# Substitutions in a minibinder against a PepSY domain-containing protein

The target is a PepSY domain-containing protein.

Target sequence: MLKKTLTALTAAAALSAGAAMADRPGADWISIEQALSSAKQAGYTQIHKIEADDAGYWEGEGTKQDNRLYEFRVDGKTGKVIREQLDN

Starting binder sequence: ERYSLVVFFRRPPSRESLDRIVRELRRLARRNGFRVEEPRRNEEGNPYIVIDLGRRRFSEAYRAMEDVIRIIRDIDPSLNRSYNAAIYPEER

All structures and binding outcomes here come from computation, and none has been measured.

## Step 1

Q: What happens with glutamine in place of the binder's Arg81 and methionine in place of its Tyr83?

A: The design ranks higher and becomes the template for further substitutions. In the binder's third helix, Arg81 lay against target Pro25 and Trp29 and hydrogen-bonded to the Trp29 backbone. The shorter glutamine bonds to the backbones of both Ala27 and Trp29. On the binder's fourth strand, methionine keeps tyrosine's contact with target Ile32. Either substitution could be responsible for the gain.

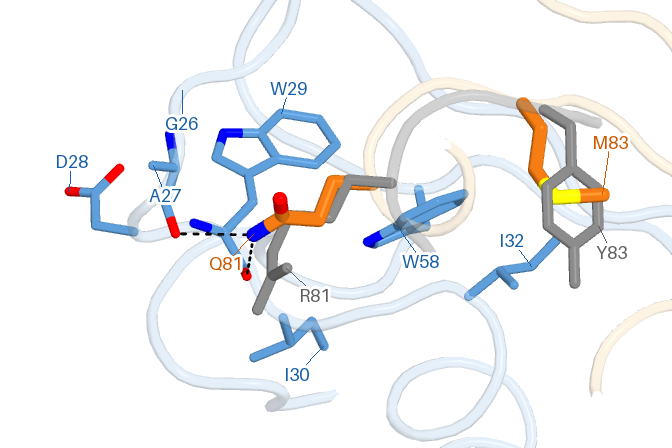
Glutamine in place of Arg81 and methionine in place of Tyr83, with old side chains gray, new ones orange, and target residues including Ala27, Trp29 and Ile32 blue. These views use one predicted model apiece and draw its polar contacts as dashes; some don't hold up in repeat predictions, and the text doesn't count them.

## Step 2

Q: How does tyrosine fare in place of the template's Gln81?

A: Computed binding drops sharply. Glutamine's amide reached the target backbone at Ala27 and Trp29, whereas this variant cannot be placed reliably on the target. A rigid ring may fit that loop poorly, though no contacts are available to confirm this.

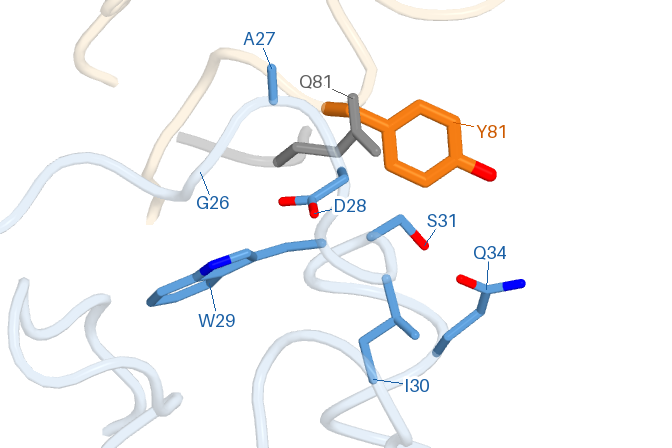
Tyrosine in place of Gln81, with target Ala27, Asp28 and Trp29.

## Step 3

Q: What about phenylalanine in place of Ala86 and methionine in place of Ile87, on the binder's fourth strand?

A: The pair ranks far lower. Ala86 sat against target Leu15 and Lys49, while phenylalanine meets Ala14, Lys49 and Glu51. Methionine keeps the backbone hydrogen bond to target His48 and adds packing there. The binder shifts, losing contacts with target Ala12 and Ser16. Extra bulk may displace the strand, but neither substitution is tested alone.

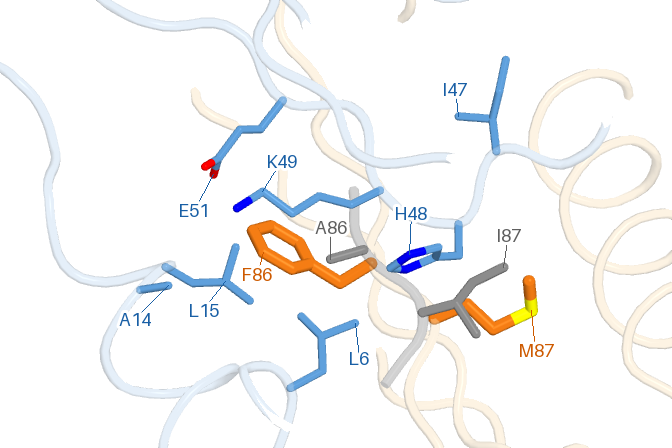
Phenylalanine in place of Ala86 and methionine in place of Ile87, beside target His48, Lys49 and Glu51.

## Step 4

Q: Suppose the binder's second helix has asparagine in place of Phe58 and glutamine in place of Arg70. What follows?

A: The predicted effect is strongly negative, and no dependable bound arrangement emerges. Phe58 covered Gln46, Ile47 and His48 on a target strand, while Arg70 only grazed target Glu33. Losing the broad aromatic surface is a plausible cause, although the two effects cannot be separated.

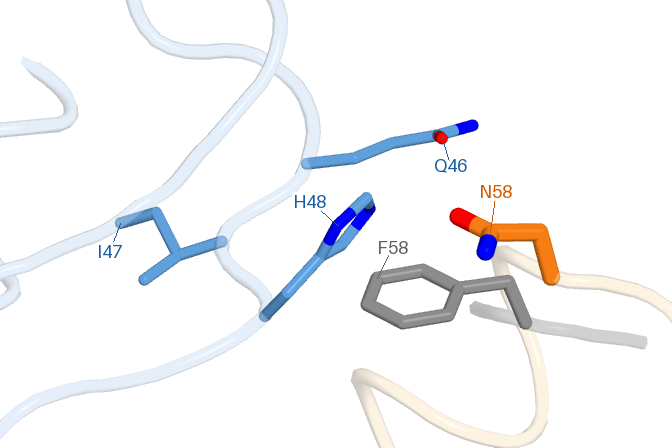
Asparagine in place of Phe58, with target Gln46, Ile47 and His48.

## Step 5

Q: How does the binder respond to valine in place of Ile87 and aspartate in place of Glu90?

A: Computed binding goes down. Valine preserves the backbone bond to target His48. In the loop after the binder's fourth strand, position 90 trades glancing contact with target Leu6, Thr7 and Ala8 for a brush with Lys4. Binder Met65 also leaves target Leu36. These small differences do not clearly explain the decline.

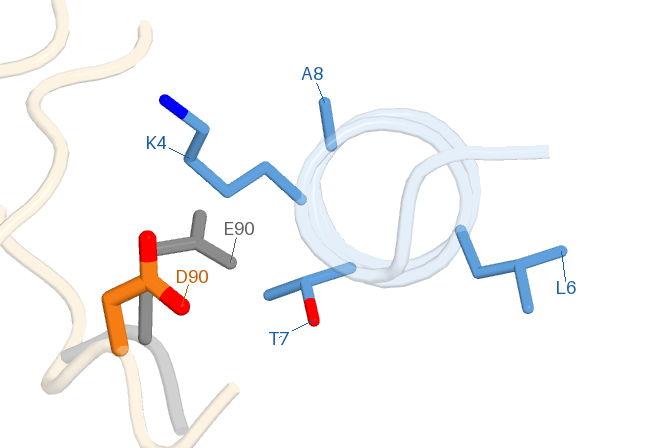
Aspartate in place of Glu90, near target Lys4, Leu6, Thr7 and Ala8.

## Step 6

Q: What does aspartate do in place of Asn84, on the binder's fourth strand?

A: The rank is about the same, so the template stays. Aspartate retains the packing on target Glu51 and the hydrogen bond to the Ala52 backbone, but loses target Leu15 as the binder shifts. It also puts a negative charge near that of Glu51, apparently at little net cost.

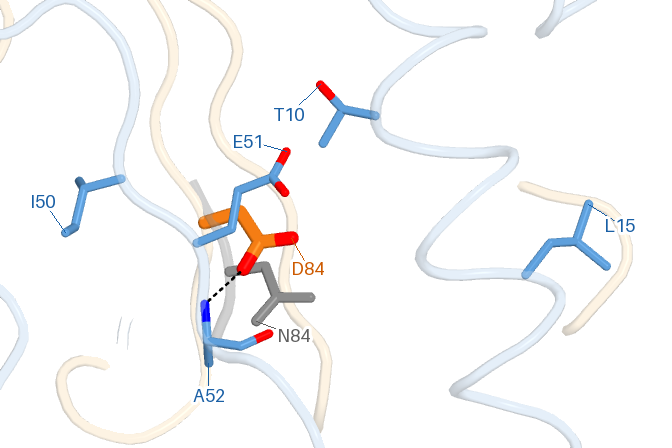
Aspartate in place of Asn84, beside target Leu15, Glu51 and Ala52.

## Step 7

Q: One position along that strand, what comes of asparagine in place of Ala85?

A: This variant ranks much lower. The backbone hydrogen bond with target Ile50 survives, and the larger side chain reaches target Ile32, while binder Val6 and Phe8 lose contacts with target Ala12, Leu15 and Ser16. A polar amide is probably a poor neighbor for these hydrophobic isoleucines.

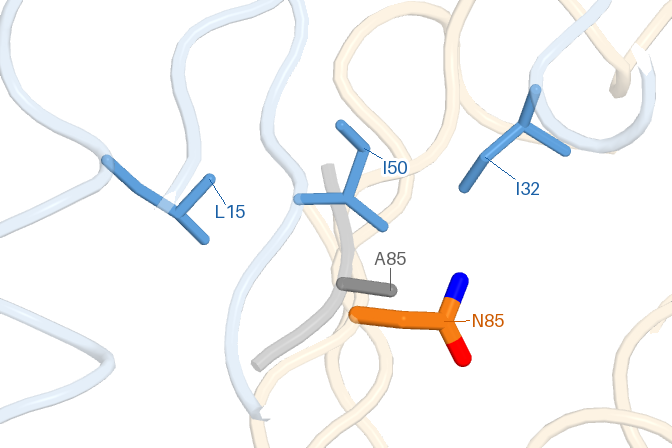
Asparagine in place of Ala85, among target Leu15, Ile32 and Ile50.

## Step 8

Q: Where does the binder rank with isoleucine in place of Met83 and glutamate in place of Tyr88?

A: It ranks lower. Both sit on the fourth strand. Isoleucine still touches target Ile32, but glutamate gives up tyrosine's packing on target Ala11 and only skims Thr7, and the binder moves. Branching at position 83 or the new charge at 88 could each contribute.

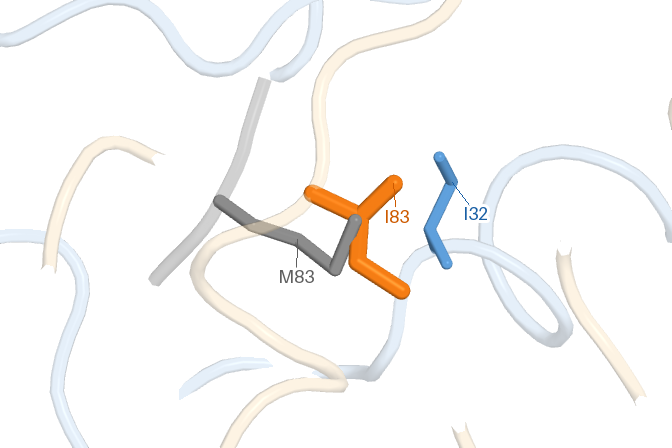
Isoleucine in place of Met83, next to target Ile32.

## Step 9

Q: And if the only substitution is histidine in place of the binder's Tyr88?

A: Computed binding is essentially unchanged, and the template keeps tyrosine. Histidine loses target Ala11 and finds no lasting partner. The binder shifts, and its Val6 and Phe8 lose contacts with target Ala12, Leu15 and Ser16. These contacts therefore seem dispensable, which makes their loss a weak explanation in other steps.

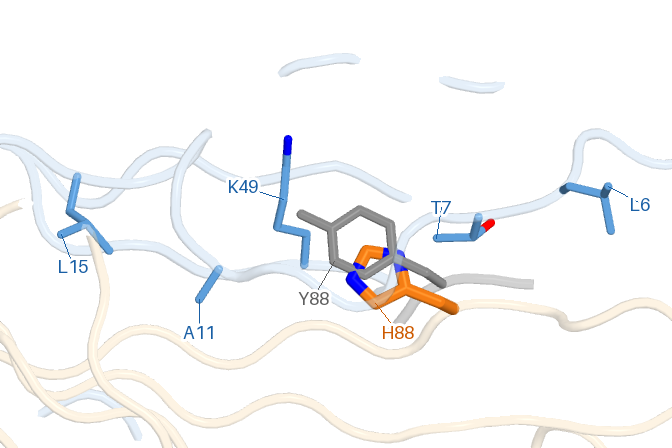
Histidine in place of Tyr88, with target Thr7, Ala11 and Lys49.

## Step 10

Q: What is the effect of alanine in place of Arg10, in a binder loop?

A: The predicted effect is large and negative. Arginine formed a salt bridge with target Asp54, lay against Ala52 and hydrogen-bonded to its backbone. Alanine's methyl group can make neither polar interaction, and it meets target Arg24 in a shifted complex. The long, positive side chain probably anchors this loop.

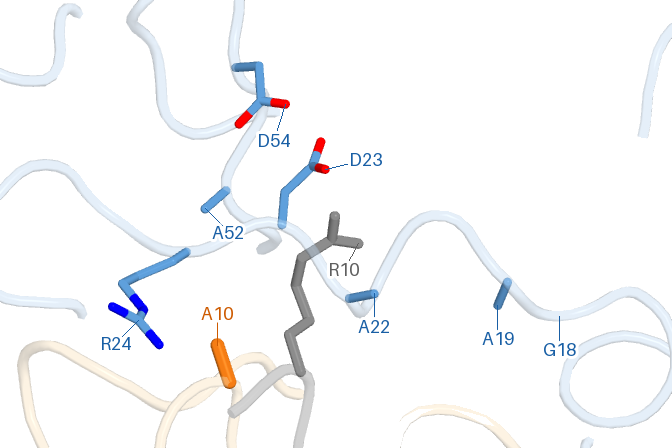
Alanine in place of Arg10, with target Arg24, Ala52 and Asp54.

## Step 11

Q: How does the binder do with glutamine in place of Arg40 and leucine in place of Phe58?

A: Computed binding goes down steeply. On the binder's second strand, position 40 loses its contact with target Leu9. Leucine scarcely reaches target Gln46 and His48, where phenylalanine covered both along with Ile47. Together with step 4, this suggests that the ring matters, though both steps include a second substitution.

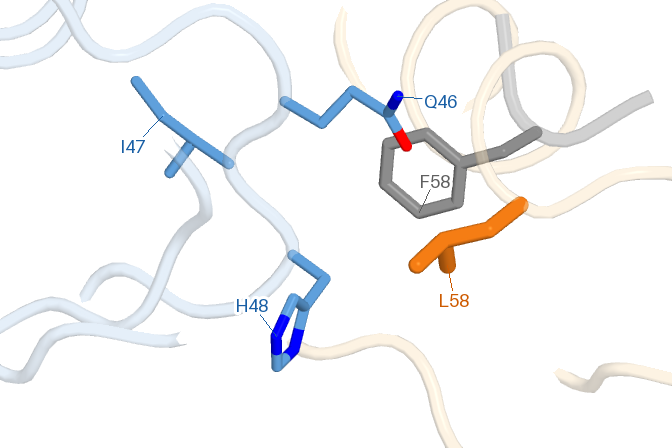
Leucine in place of Phe58, beside target Gln46, Ile47 and His48.

## Step 12

Q: What happens with glycine in place of the binder's Ala85?

A: The design ranks lower. The backbone bond to target Ile50 remains, but hydrogen bonds from binder Asn42 and Asn84 to target Ser16 and Leu15 disappear. Glycine is flexible and may loosen the strand. Since asparagine also ranks lower, alanine seems to offer a useful balance of small size and backbone restraint.

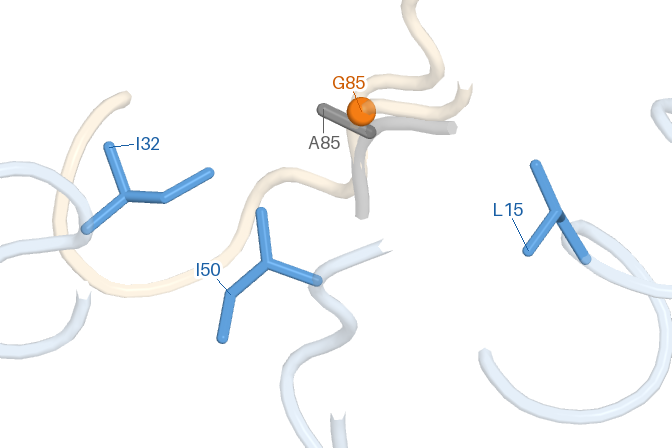
Glycine in place of Ala85, among target Leu15, Ile32 and Ile50.

## Step 13

Q: In the binder's second helix, what results from arginine in place of Ile69 and leucine in place of Arg73?

A: The variant ranks far lower, with no trustworthy placement on the target. Ile69 rested against target Ile32 and Glu33, and Arg73 formed a salt bridge with that glutamate. The pair puts charge at a hydrophobic contact and removes it from an ionic one, and either mismatch might be enough.

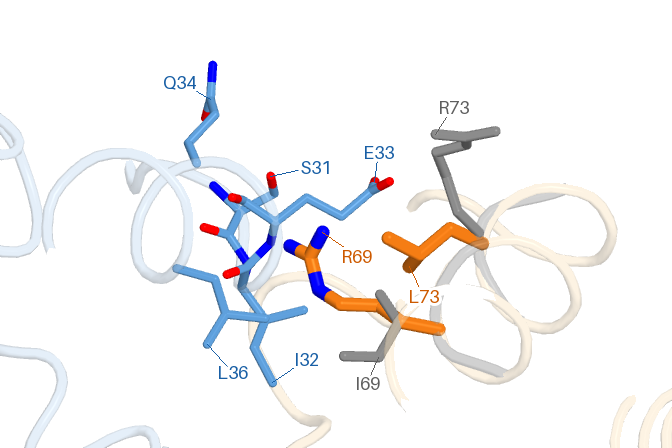
Arginine in place of Ile69 and leucine in place of Arg73, overlaid on the template's pose beside target Ile32 and Glu33.

## Step 14

Q: What if the binder has phenylalanine in place of Tyr48 together with glycine in place of Ala85?

A: Computed binding falls a long way. On the binder's third strand, position 48 loses its contact with target Ala12, and the complex shifts, although glycine keeps the backbone bond to target Ile50. Glycine alone costs less, so removing tyrosine's hydroxyl appears to add a penalty, at least in this combination.

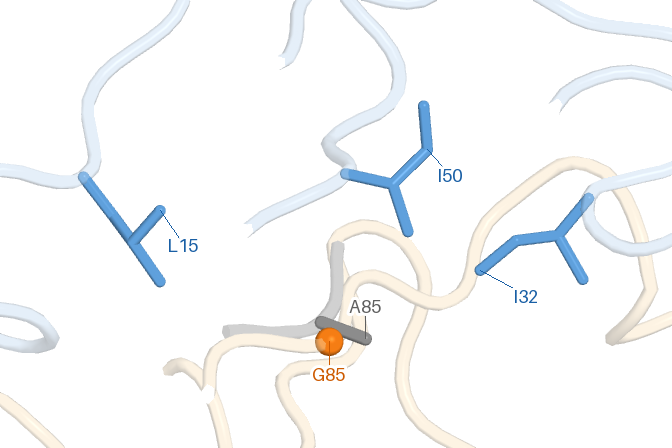
Glycine in place of Ala85, with target Leu15, Ile32 and Ile50.

## Step 15

Q: How does valine fare in place of Asn80, in the binder's third helix?

A: The predicted effect is positive, and Val80 joins the template. The backbone hydrogen bond to target Ile32 persists, asparagine's packing on that residue is lost, and binder Tyr88 gains contact with target Leu6. A nonpolar side chain may suit these surroundings, but the contacts offer no clear explanation.

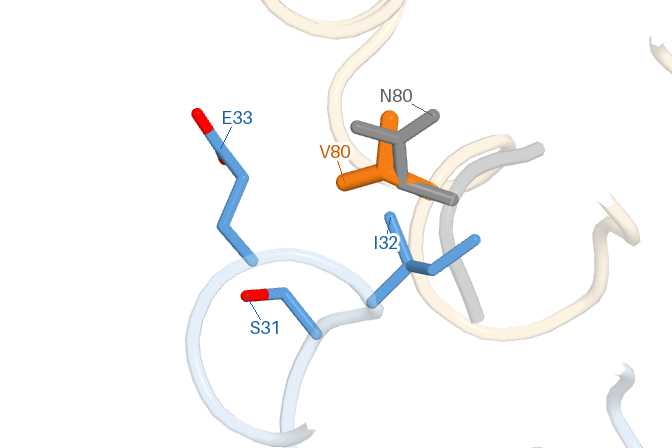
Valine in place of Asn80, beside target Ser31, Ile32 and Glu33.

## Step 16

Q: What follows from glutamine in place of the template's Tyr62 and aspartate in place of its Asn84?

A: Computed binding goes up, and both substitutions are kept. In the binder's second helix, Tyr62 leaned on target Lys40 and Ile47, whereas glutamine hydrogen-bonds to the Ile47 backbone. The binder shifts, bringing its Phe58 against Ile47 too. Aspartate holds the contacts with target Glu51 and Ala52 despite Glu51's like charge. Its neutral result in step 6 hints that glutamine supplies the gain, but that template was different and glutamine is never tested alone.

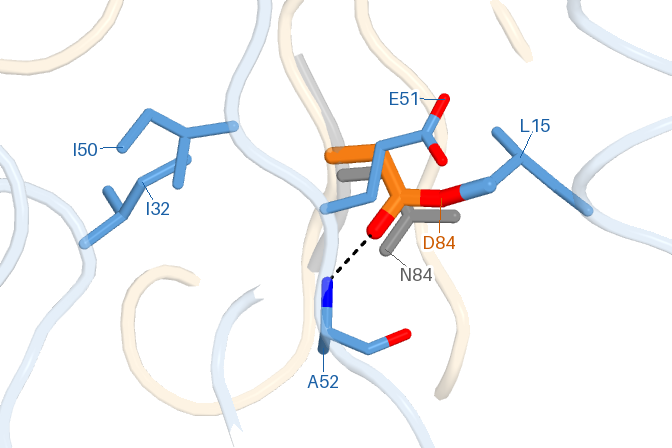
Aspartate in place of Asn84, with target Ile50, Glu51 and Ala52.

## The resulting design

The best design comes from step 16 and ranks far higher than the start, with a confidently predicted interface. It carries Gln62, Val80, Gln81, Met83 and Asp84.

Final binder sequence: ERYSLVVFFRRPPSRESLDRIVRELRRLARRNGFRVEEPRRNEEGNPYIVIDLGRRRFSEAQRAMEDVIRIIRDIDPSLVQSMDAAIYPEER

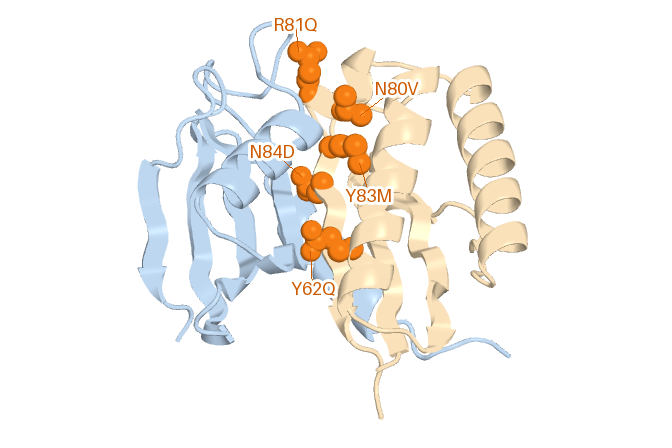
The whole final complex, with the target pale blue, the binder pale orange, and side chains that differ from the start as orange spheres.

## What this target wants from a binder

The predictions favor a binder strand that pairs with the target's, through backbone bonds from binder positions 85 and 87 to target Ile50 and His48. Alanine is preferred at 85, while 84 accepts asparagine or aspartate.

Around that strand, the favored design sets nonpolar Ile69, Val80 and Met83 against target Ile32, and aromatic Phe58 across target Gln46 to His48. Binder glutamines at 62 and 81 bond to the target backbone. Binder Arg10, Glu66 and Arg73 pair with target Asp54, Lys40 and Glu33 respectively, with the clearest evidence for Arg10.

The predictions disfavor alanine at binder position 10, tyrosine at 81, and glycine or asparagine at 85. Paired substitutions also caution, less directly, against removing the ring at 58, adding bulk at 86, or exchanging the nonpolar and charged roles of 69 and 73.